Q: How can a small helical protein grip a face made mostly of β-strands, where aromatic and aliphatic side chains lie among charged ones? The target is a bacterial DUF1326 domain-containing protein.

Target: MPSVPQIGGDLKCSQGDHGYSDAQLGWGFCYPSTWKYIERSQAVDSPKGIDLTFDITCLSQCKTATPSATPANNLFGFMIVSTYERAGASDLAGWMQANLKPVPEVDRIVWGNAVEADQLPDGRRIALTPHFVVILDVRSGPLDLEGEMASRLRTWKFSV

Starting minibinder: MTKLQKYLKKRGLNPFYTRKDQIKEIIEIMEEIIDILEKGDKSKINYLIFLLIKLEYAIEKFLQ

Predicted starting complex, target first:
């Protein structure tokens, strides 16, 4: 069952993409069908939340992070999706003021159906949802994971 | 109990990535890097870069 019910609509991925979702964490995204991943989770503190880390292998037709590299097979990327309690925050700025020190200067972005979302100076993306705050931390390796995830950012579904 | 708290509990309540567990993860990544370097397996260069990225993340968590 790849769909994620109750997250503001079904996750709908283009031809050639697969969906990842977790109904308990309340988010899902699309990724190329040429990828596989190993997902791991761990509790985090300050603030309390959960990290899902993704060891990503692109098996074929991989977009390289470096412009001089030829397309390859078996390229790797790493990303972390962190989920935190919203804890009564009325907006993302309030949540960041309470939980991130120092409070970063941000740029407003669109991230799927998030209530609001910003990009941090270090490139991480942060979203406010009805239930959670979600941070995407993309650490491209040889795979252009950043380019692939940036192009799919609007496909994310967050629970409502 | 909040939805997230219930989820953490369901996933085995790993509130304890203890400092020992964090060090073990760092050592495991380093051992894998060392193995690639000792064998001189040039086909693993892209995987080695990926391991260095994971190592950086593991160290960041340890220093939090």
């Amino acid at each position: 069952m790849p769909s994620v019910p109750q997250i503001g609509g079904d996750l709908k991925c283009s031809q050639g993409d697969h969906g990842y979702s977790d109904a308990q964490l309340g988010w899902g995204f699309c990724y190329p069908s040429t990828w596989k991943y190993i997902e791991r989770s761990q509790a985090v503190d300050s603030p309390k939340g959960i990290d899902l880390t993704f060891d990503i292998t692109c098996l074929s037709q991989c977009k390289t992070a470096t412009p001089s590299a030829t397309p390859a097979n078996n390229l790797f990327g790493f990303m972390i999706v962190s989920t935190y309690e919203r804890a009564g925050a009325s907006d993302l700025a309030g949540w960041m003021q309470a939980n991130l020190k120092p409070v970063p200067e941000v740029d407003r972005i669109v991230w799927g159906n998030a209530v609001e979302a910003d990009q941090l100076p270090d490139g991480r993306r942060i979203a406010l949802t009805p239930h959670f705050v979600v941070i995407l931390d993309v650490r491209s390796g040889p795979l252009d994971l950043e380019g692939e995830m940036a192009s799919r950012l609007r496909t994310w579904k967050f629970s409502v | 109990m909040t939805k997230l708290q219930k989820y953490l509990k369901k996933r085995g309540l790993n509130p304890f990535y203890t400092r020992k567990d964090q060090i073990k993860e760092i050592i495991e990544i380093m051992e894998e890097i060392i193995d690639i370097l000792e064998k001189g397996d040039k086909s693993k260069i892209n995987y080695l870069i990926f391991l260095l990225i994971k190592l950086e993340y593991a160290i960041e968590k340890f220093l939090q």

A: It must cover the greasy patches while giving nearby charges suitable partners. All structures and outcomes here are predicted, not measured. Each candidate mutates the reference, the best binder so far, and is compared with it.

Q: What do p.Leu4Asn, p.Asn14Phe, p.Asn46Val and p.Ile53Gln do?

A: The modelled interface deteriorates sharply. In helix 1, Leu4 nestles among target Ile50, Thr83, Tyr84, Glu85 and Phe132, while Asn4 retains only Ile50. In helix 3, Gln53 trades contact with target Arg139 for a hydrogen bond to the Ser140 backbone. Positions 14 and 46 change little, so lost hydrophobic contact is a plausible cause.

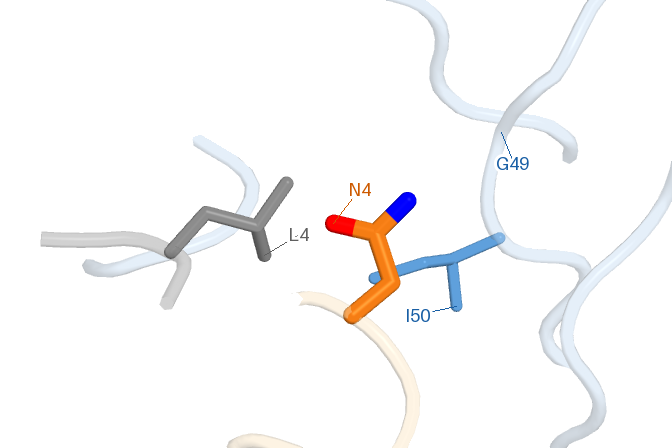
Binder p.Leu4Asn beside target Gly49 and Ile50, with the old side chain gray, the new orange and the target's residues blue. In every panel, a dashed line is a polar contact in that particular model; the description keeps to bonds found in a majority of the models.

Q: And p.Thr2Ser with p.Phe50Tyr?

A: The prediction is essentially level, so the reference stays. Tyr50 in helix 3 keeps phenylalanine's place against target Phe76, Gly77 and Phe78 and adds a hydrogen bond to Asp55. Ser2 loses threonine's bond to target Glu85, and Tyr57 its bond to target Asp51, perhaps cancelling any gain.

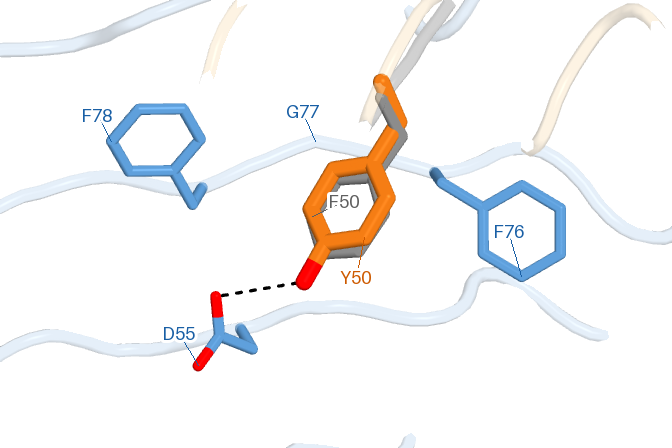
Binder p.Phe50Tyr with target Asp55, Phe76, Gly77 and Phe78.

Q: What about p.Tyr7Pro, p.Tyr47Asp, p.Tyr57Arg and p.Glu60Asp?

A: This candidate comes out far behind in the prediction, with no reliable placement. In the reference, Tyr7 hydrogen-bonds to target Asp22, Tyr47 touches Phe76, Tyr57 covers Phe78 and Ile80, and Glu60 pairs with Arg139. Three rings disappear at once, and proline may disrupt helix 1.

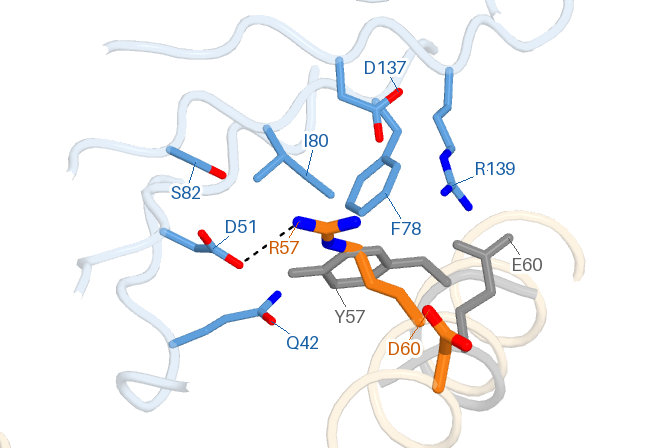
Binder p.Tyr57Arg and p.Glu60Asp near target Asp51, Phe78, Ile80 and Arg139.

Q: How do p.Leu4Arg, p.Leu8Val and p.Phe50His fare?

A: The modelled interface improves, making this the reference. Arg4 leaves leucine's pocket for target Ala43, and Val8 only grazes Ala43 and Ile50. His50 keeps the ring contacts and hydrogen-bonds to target Asp55, while an unfavorable approach of binder Lys54 to target Arg40 disappears. Tyrosine made that bond too without a net gain, so it may not be the whole explanation.

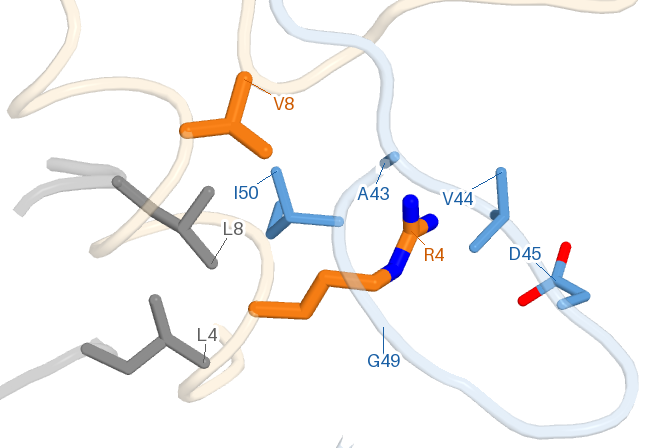
Binder p.Leu4Arg and p.Leu8Val near target Ala43, Val44, Asp45 and Ile50.

Q: What follows from p.Tyr7Phe, p.Leu13Asn and p.Tyr57Met?

A: They are expected to reduce affinity greatly, and the binding mode becomes uncertain. Tyr7 loses its hydroxyl, and Leu13, a loop residue against target Ser41, turns polar. Methionine cannot reproduce Tyr57's hydrogen bonds to target Gln42 and Asp51, which may matter.

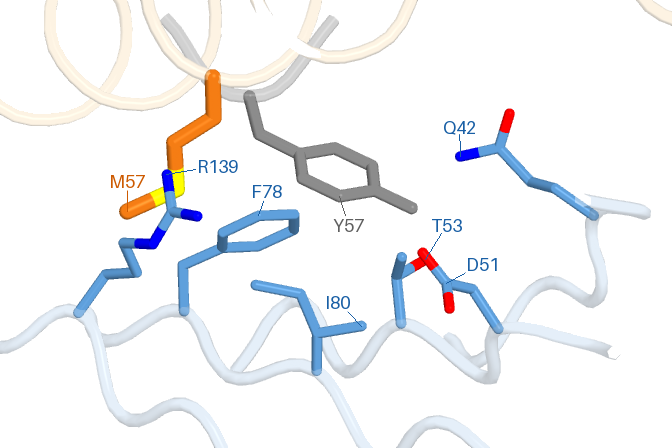
Binder p.Tyr57Met among target Gln42, Asp51, Thr53, Phe78 and Ile80.

Q: And p.Arg11Lys with p.Ile53Val?

A: The pair comes out ahead in the prediction and is carried forward. Lys11 in helix 1 preserves the salt bridges to target Asp22 and Glu39 and adds a hydrogen bond to Tyr20. Val53 still meets target Phe78 and Arg139, and Tyr7 gains contact with target Asp22 and Ser41. The smaller side chains may let the helices settle better.

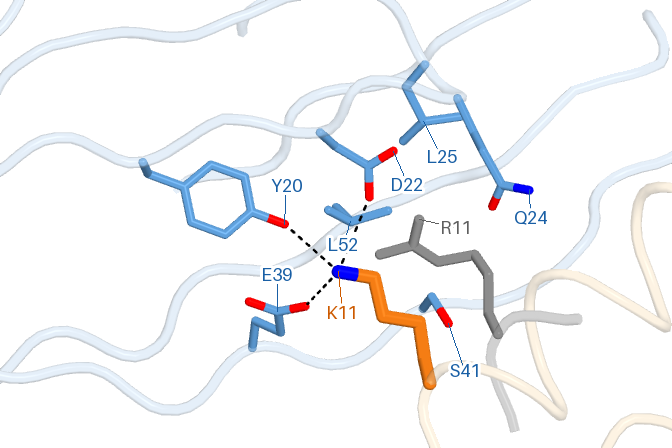
Binder p.Arg11Lys with target Tyr20, Asp22 and Glu39.

Q: What happens with p.Val53Ile and p.Tyr57Lys?

A: The modelled interface deteriorates severely, leaving no trustworthy arrangement. Earlier references accommodate Ile53, so suspicion falls on Lys57, which has no ring to lay over target Thr53, Phe78 and Ile80.

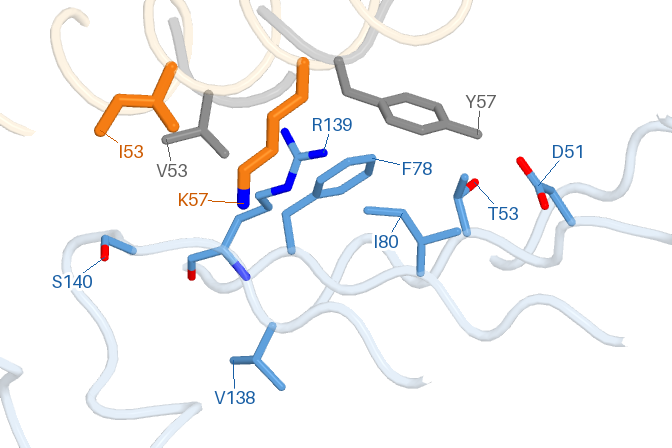
Binder p.Tyr57Lys and p.Val53Ile near target Asp51, Phe78, Ile80 and Arg139.

Q: How about p.Arg4Tyr, p.Tyr47Met, p.Glu56Asp and p.Glu60Leu?

A: Affinity is expected to fall steeply. In this reference, Arg4 bonds to the target's Val44 backbone and pairs with Asp45. Tyr4 instead bonds to the backbone of target Gln42 and Asp51 as the binder moves. Met47 leaves target Phe76, Asp56 loses a marginal contact, and Leu60 cannot pair with target Arg139. The lost salt bridges probably contribute.

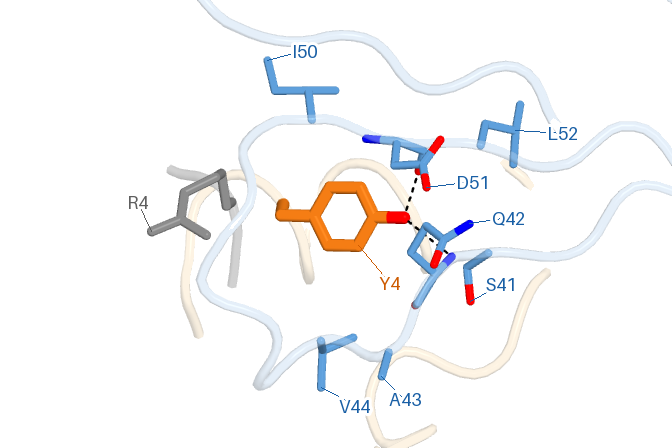
Binder p.Arg4Tyr near target Gln42, Val44, Ile50 and Asp51.

Q: What of p.Tyr47Val and p.Lys54Tyr, both in helix 3?

A: They land far behind in the prediction. Val47 still touches target Phe76. Tyr54 lies against target Arg40 and Phe78 but forfeits lysine's salt bridge to Asp55, and Arg4 loses its own to target Asp45. Extra bulk seems a poor substitute for charge.

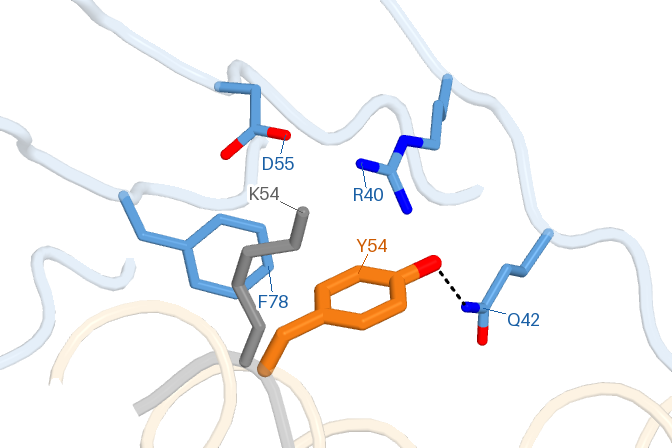
Binder p.Lys54Tyr with target Arg40, Asp55 and Phe78.

Q: And p.Val8Tyr, p.Leu13Gln and p.Tyr47Val?

A: The modelled interface deteriorates. Val8 sits against target Gln42 and Ala43, whereas Tyr8 reaches Leu25 and Ile50. Gln13 only brushes target Arg40 and Ser41, and Val47 keeps Phe76. The binder repositions and Arg4 loses its polar partners, possibly because tyrosine needs more room.

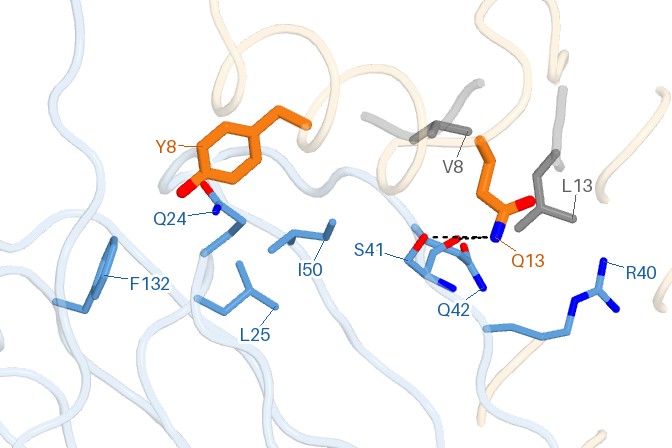
Binder p.Val8Tyr and p.Leu13Gln near target Leu25, Arg40, Ser41 and Ile50.

Q: What do p.Val8Pro and p.Lys54Ala give?

A: A large reduction in affinity is expected. Pro8 makes no lasting contact and may distort helix 1. Ala54 touches target Phe78 but cannot pair with Asp55. The binder again moves, breaking Arg4's bonds.

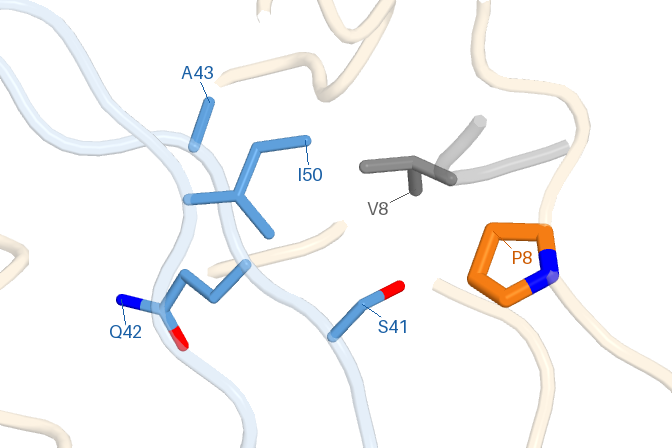
Binder p.Val8Pro near target Gln42, Ala43 and Ile50.

Q: And p.Lys54Leu with p.Tyr57Ile?

A: This candidate comes out far behind in the prediction. Both side chains reach target Phe78 in an altered orientation, but the Asp55 salt bridge and Asp51 hydrogen bond vanish, along with contact to Thr53 and Ile80. Hydrophobicity alone appears insufficient here.

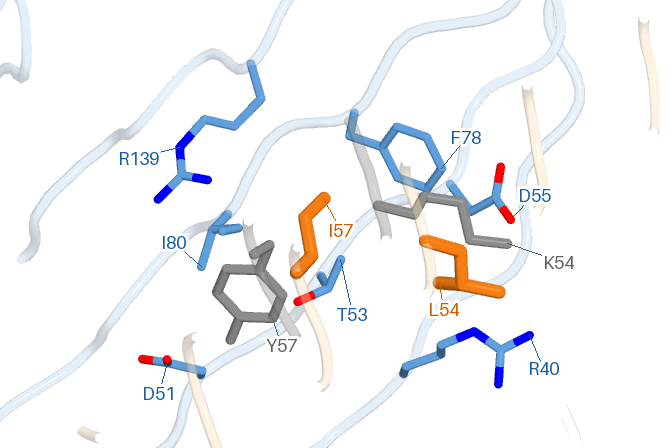
Binder p.Tyr57Ile and p.Lys54Leu near target Asp51, Asp55, Phe78 and Ile80.

Q: How do p.Ile49Val and p.Glu60Leu compare?

A: They are expected to reduce affinity. Both loosen helix 3: the shorter Val49 scarcely reaches target Pro142, and Leu60 gives up glutamate's salt bridge to target Arg139. Either loss could be responsible.

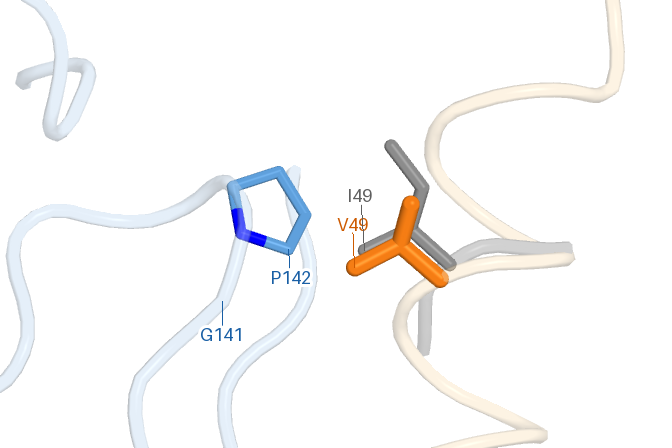
Binder p.Ile49Val beside target Gly141 and Pro142.

Q: What about p.Met1Leu, p.Lys10Ser, p.Lys20Glu and p.Lys42Ile?

A: Together they are expected to enhance affinity, and this becomes the reference. Position 10 in helix 1 skims target Gln24 before and after, and the others make no persistent contact. The contacts do not explain the gain.

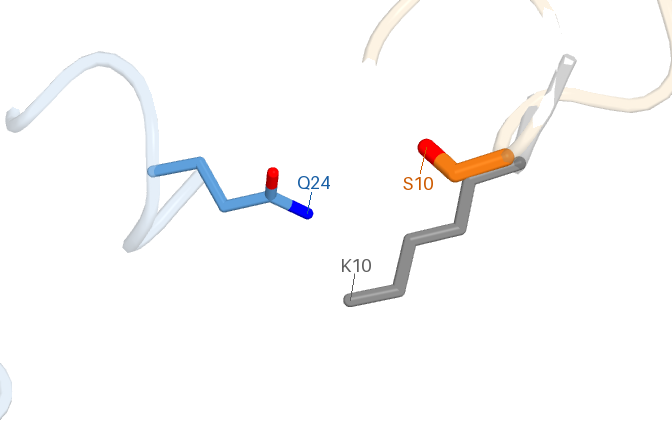
Binder p.Lys10Ser beside target Gln24.

Q: And p.Glu25Trp with p.Val53Tyr?

A: The modelled interface deteriorates markedly. In helix 2, Trp25 still touches target Arg40 but loses glutamate's salt bridge. Tyr53 leaves target Phe78 for Ser140 and Gly141, bonding to the Ser140 backbone as Gln53 does. That bond accompanies a poor result both times, so it seems to offer little compensation.

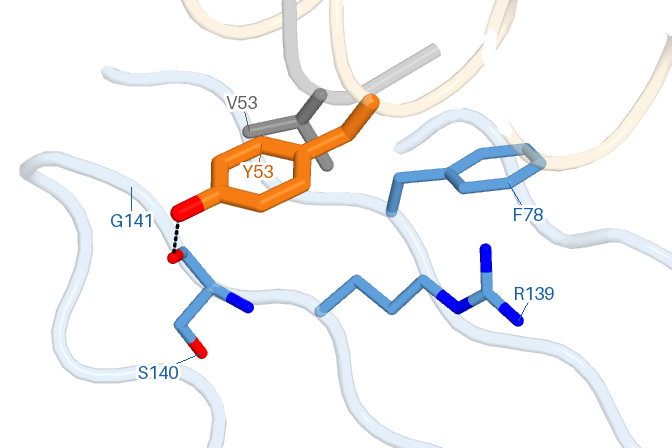
Binder p.Val53Tyr with target Phe78, Arg139, Ser140 and Gly141.

Q: What comes of p.Leu13Tyr, p.His50Leu, p.Tyr57Arg and p.Lys61Val?

A: They fall far behind in the prediction, without a dependable docking position. Tyr13 adds bulk where leucine meets target Arg40 and Ser41. Leu50 cannot hydrogen-bond to target Asp55, and both binder partners of target Asp51, Tyr57 and Lys61, are replaced. No single cause can be isolated.

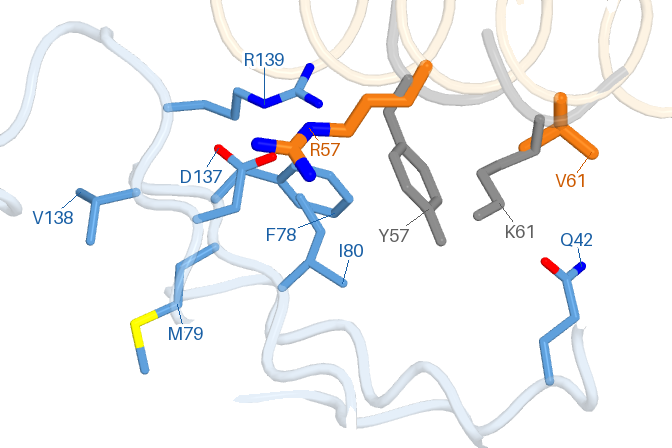
Binder p.Tyr57Arg and p.Lys61Val near target Gln42, Phe78, Ile80 and Arg139.

Q: And p.Arg4Met, p.Lys11Met and p.Glu56Tyr?

A: They are expected to reduce affinity substantially. Met4 returns to much of the pocket Leu4 occupies in the starting binder, but helix 1 loses its salt bridges to target Asp45, Asp22 and Glu39, probably a heavy price. Position 56 remains marginal.

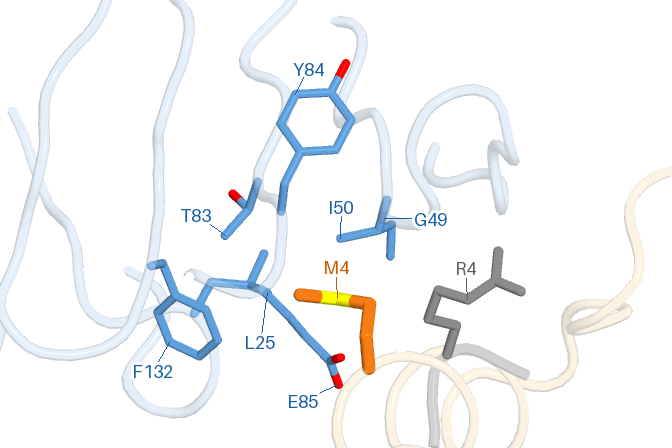
Binder p.Arg4Met among target Leu25, Ile50, Thr83 and Phe132.

Q: Which design is best overall?

A: The one combining p.Met1Leu, p.Leu4Arg, p.Leu8Val, p.Lys10Ser, p.Arg11Lys, p.Lys20Glu, p.Lys42Ile, p.Phe50His and p.Ile53Val. It comes out far ahead of the start in the prediction, with a confidently modelled interface.

Final minibinder: LTKRQKYVKSKGLNPFYTREDQIKEIIEIMEEIIDILEKGDISKINYLIHLLVKLEYAIEKFLQ

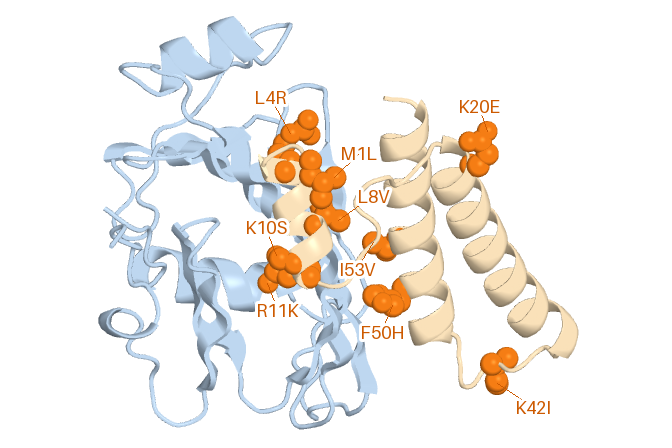
The final complex, with the target pale blue, the binder pale orange and side chains differing from the start as orange spheres.

Q: What does this target want from a binder?

A: The predictions favor hydrophobic contact bordered by matched charges, though grouped mutations make each position's role an inference. Helix 1 does best with Arg4 facing target Asp45, Lys11 facing Asp22 and Glu39, Tyr7 bonding to Asp22, and a compact Val8, followed by Leu13 in the loop. Helix 2 offers Glu25 to target Arg40.

Helix 3 should cover target Phe76, Phe78 and Ile80, using rings at 47, 50 and 57 and a small branched side chain at 53, with Ile49 against target Pro142. His50 and Lys54 serve target Asp55, Tyr57 and Lys61 serve Asp51, and Glu60 serves Arg139.

The predictions argue against proline in helix 1, large rings at 8 or 53, and trading salt bridges for hydrophobic bulk. Every candidate that replaces Lys54 or Tyr57 falls far behind.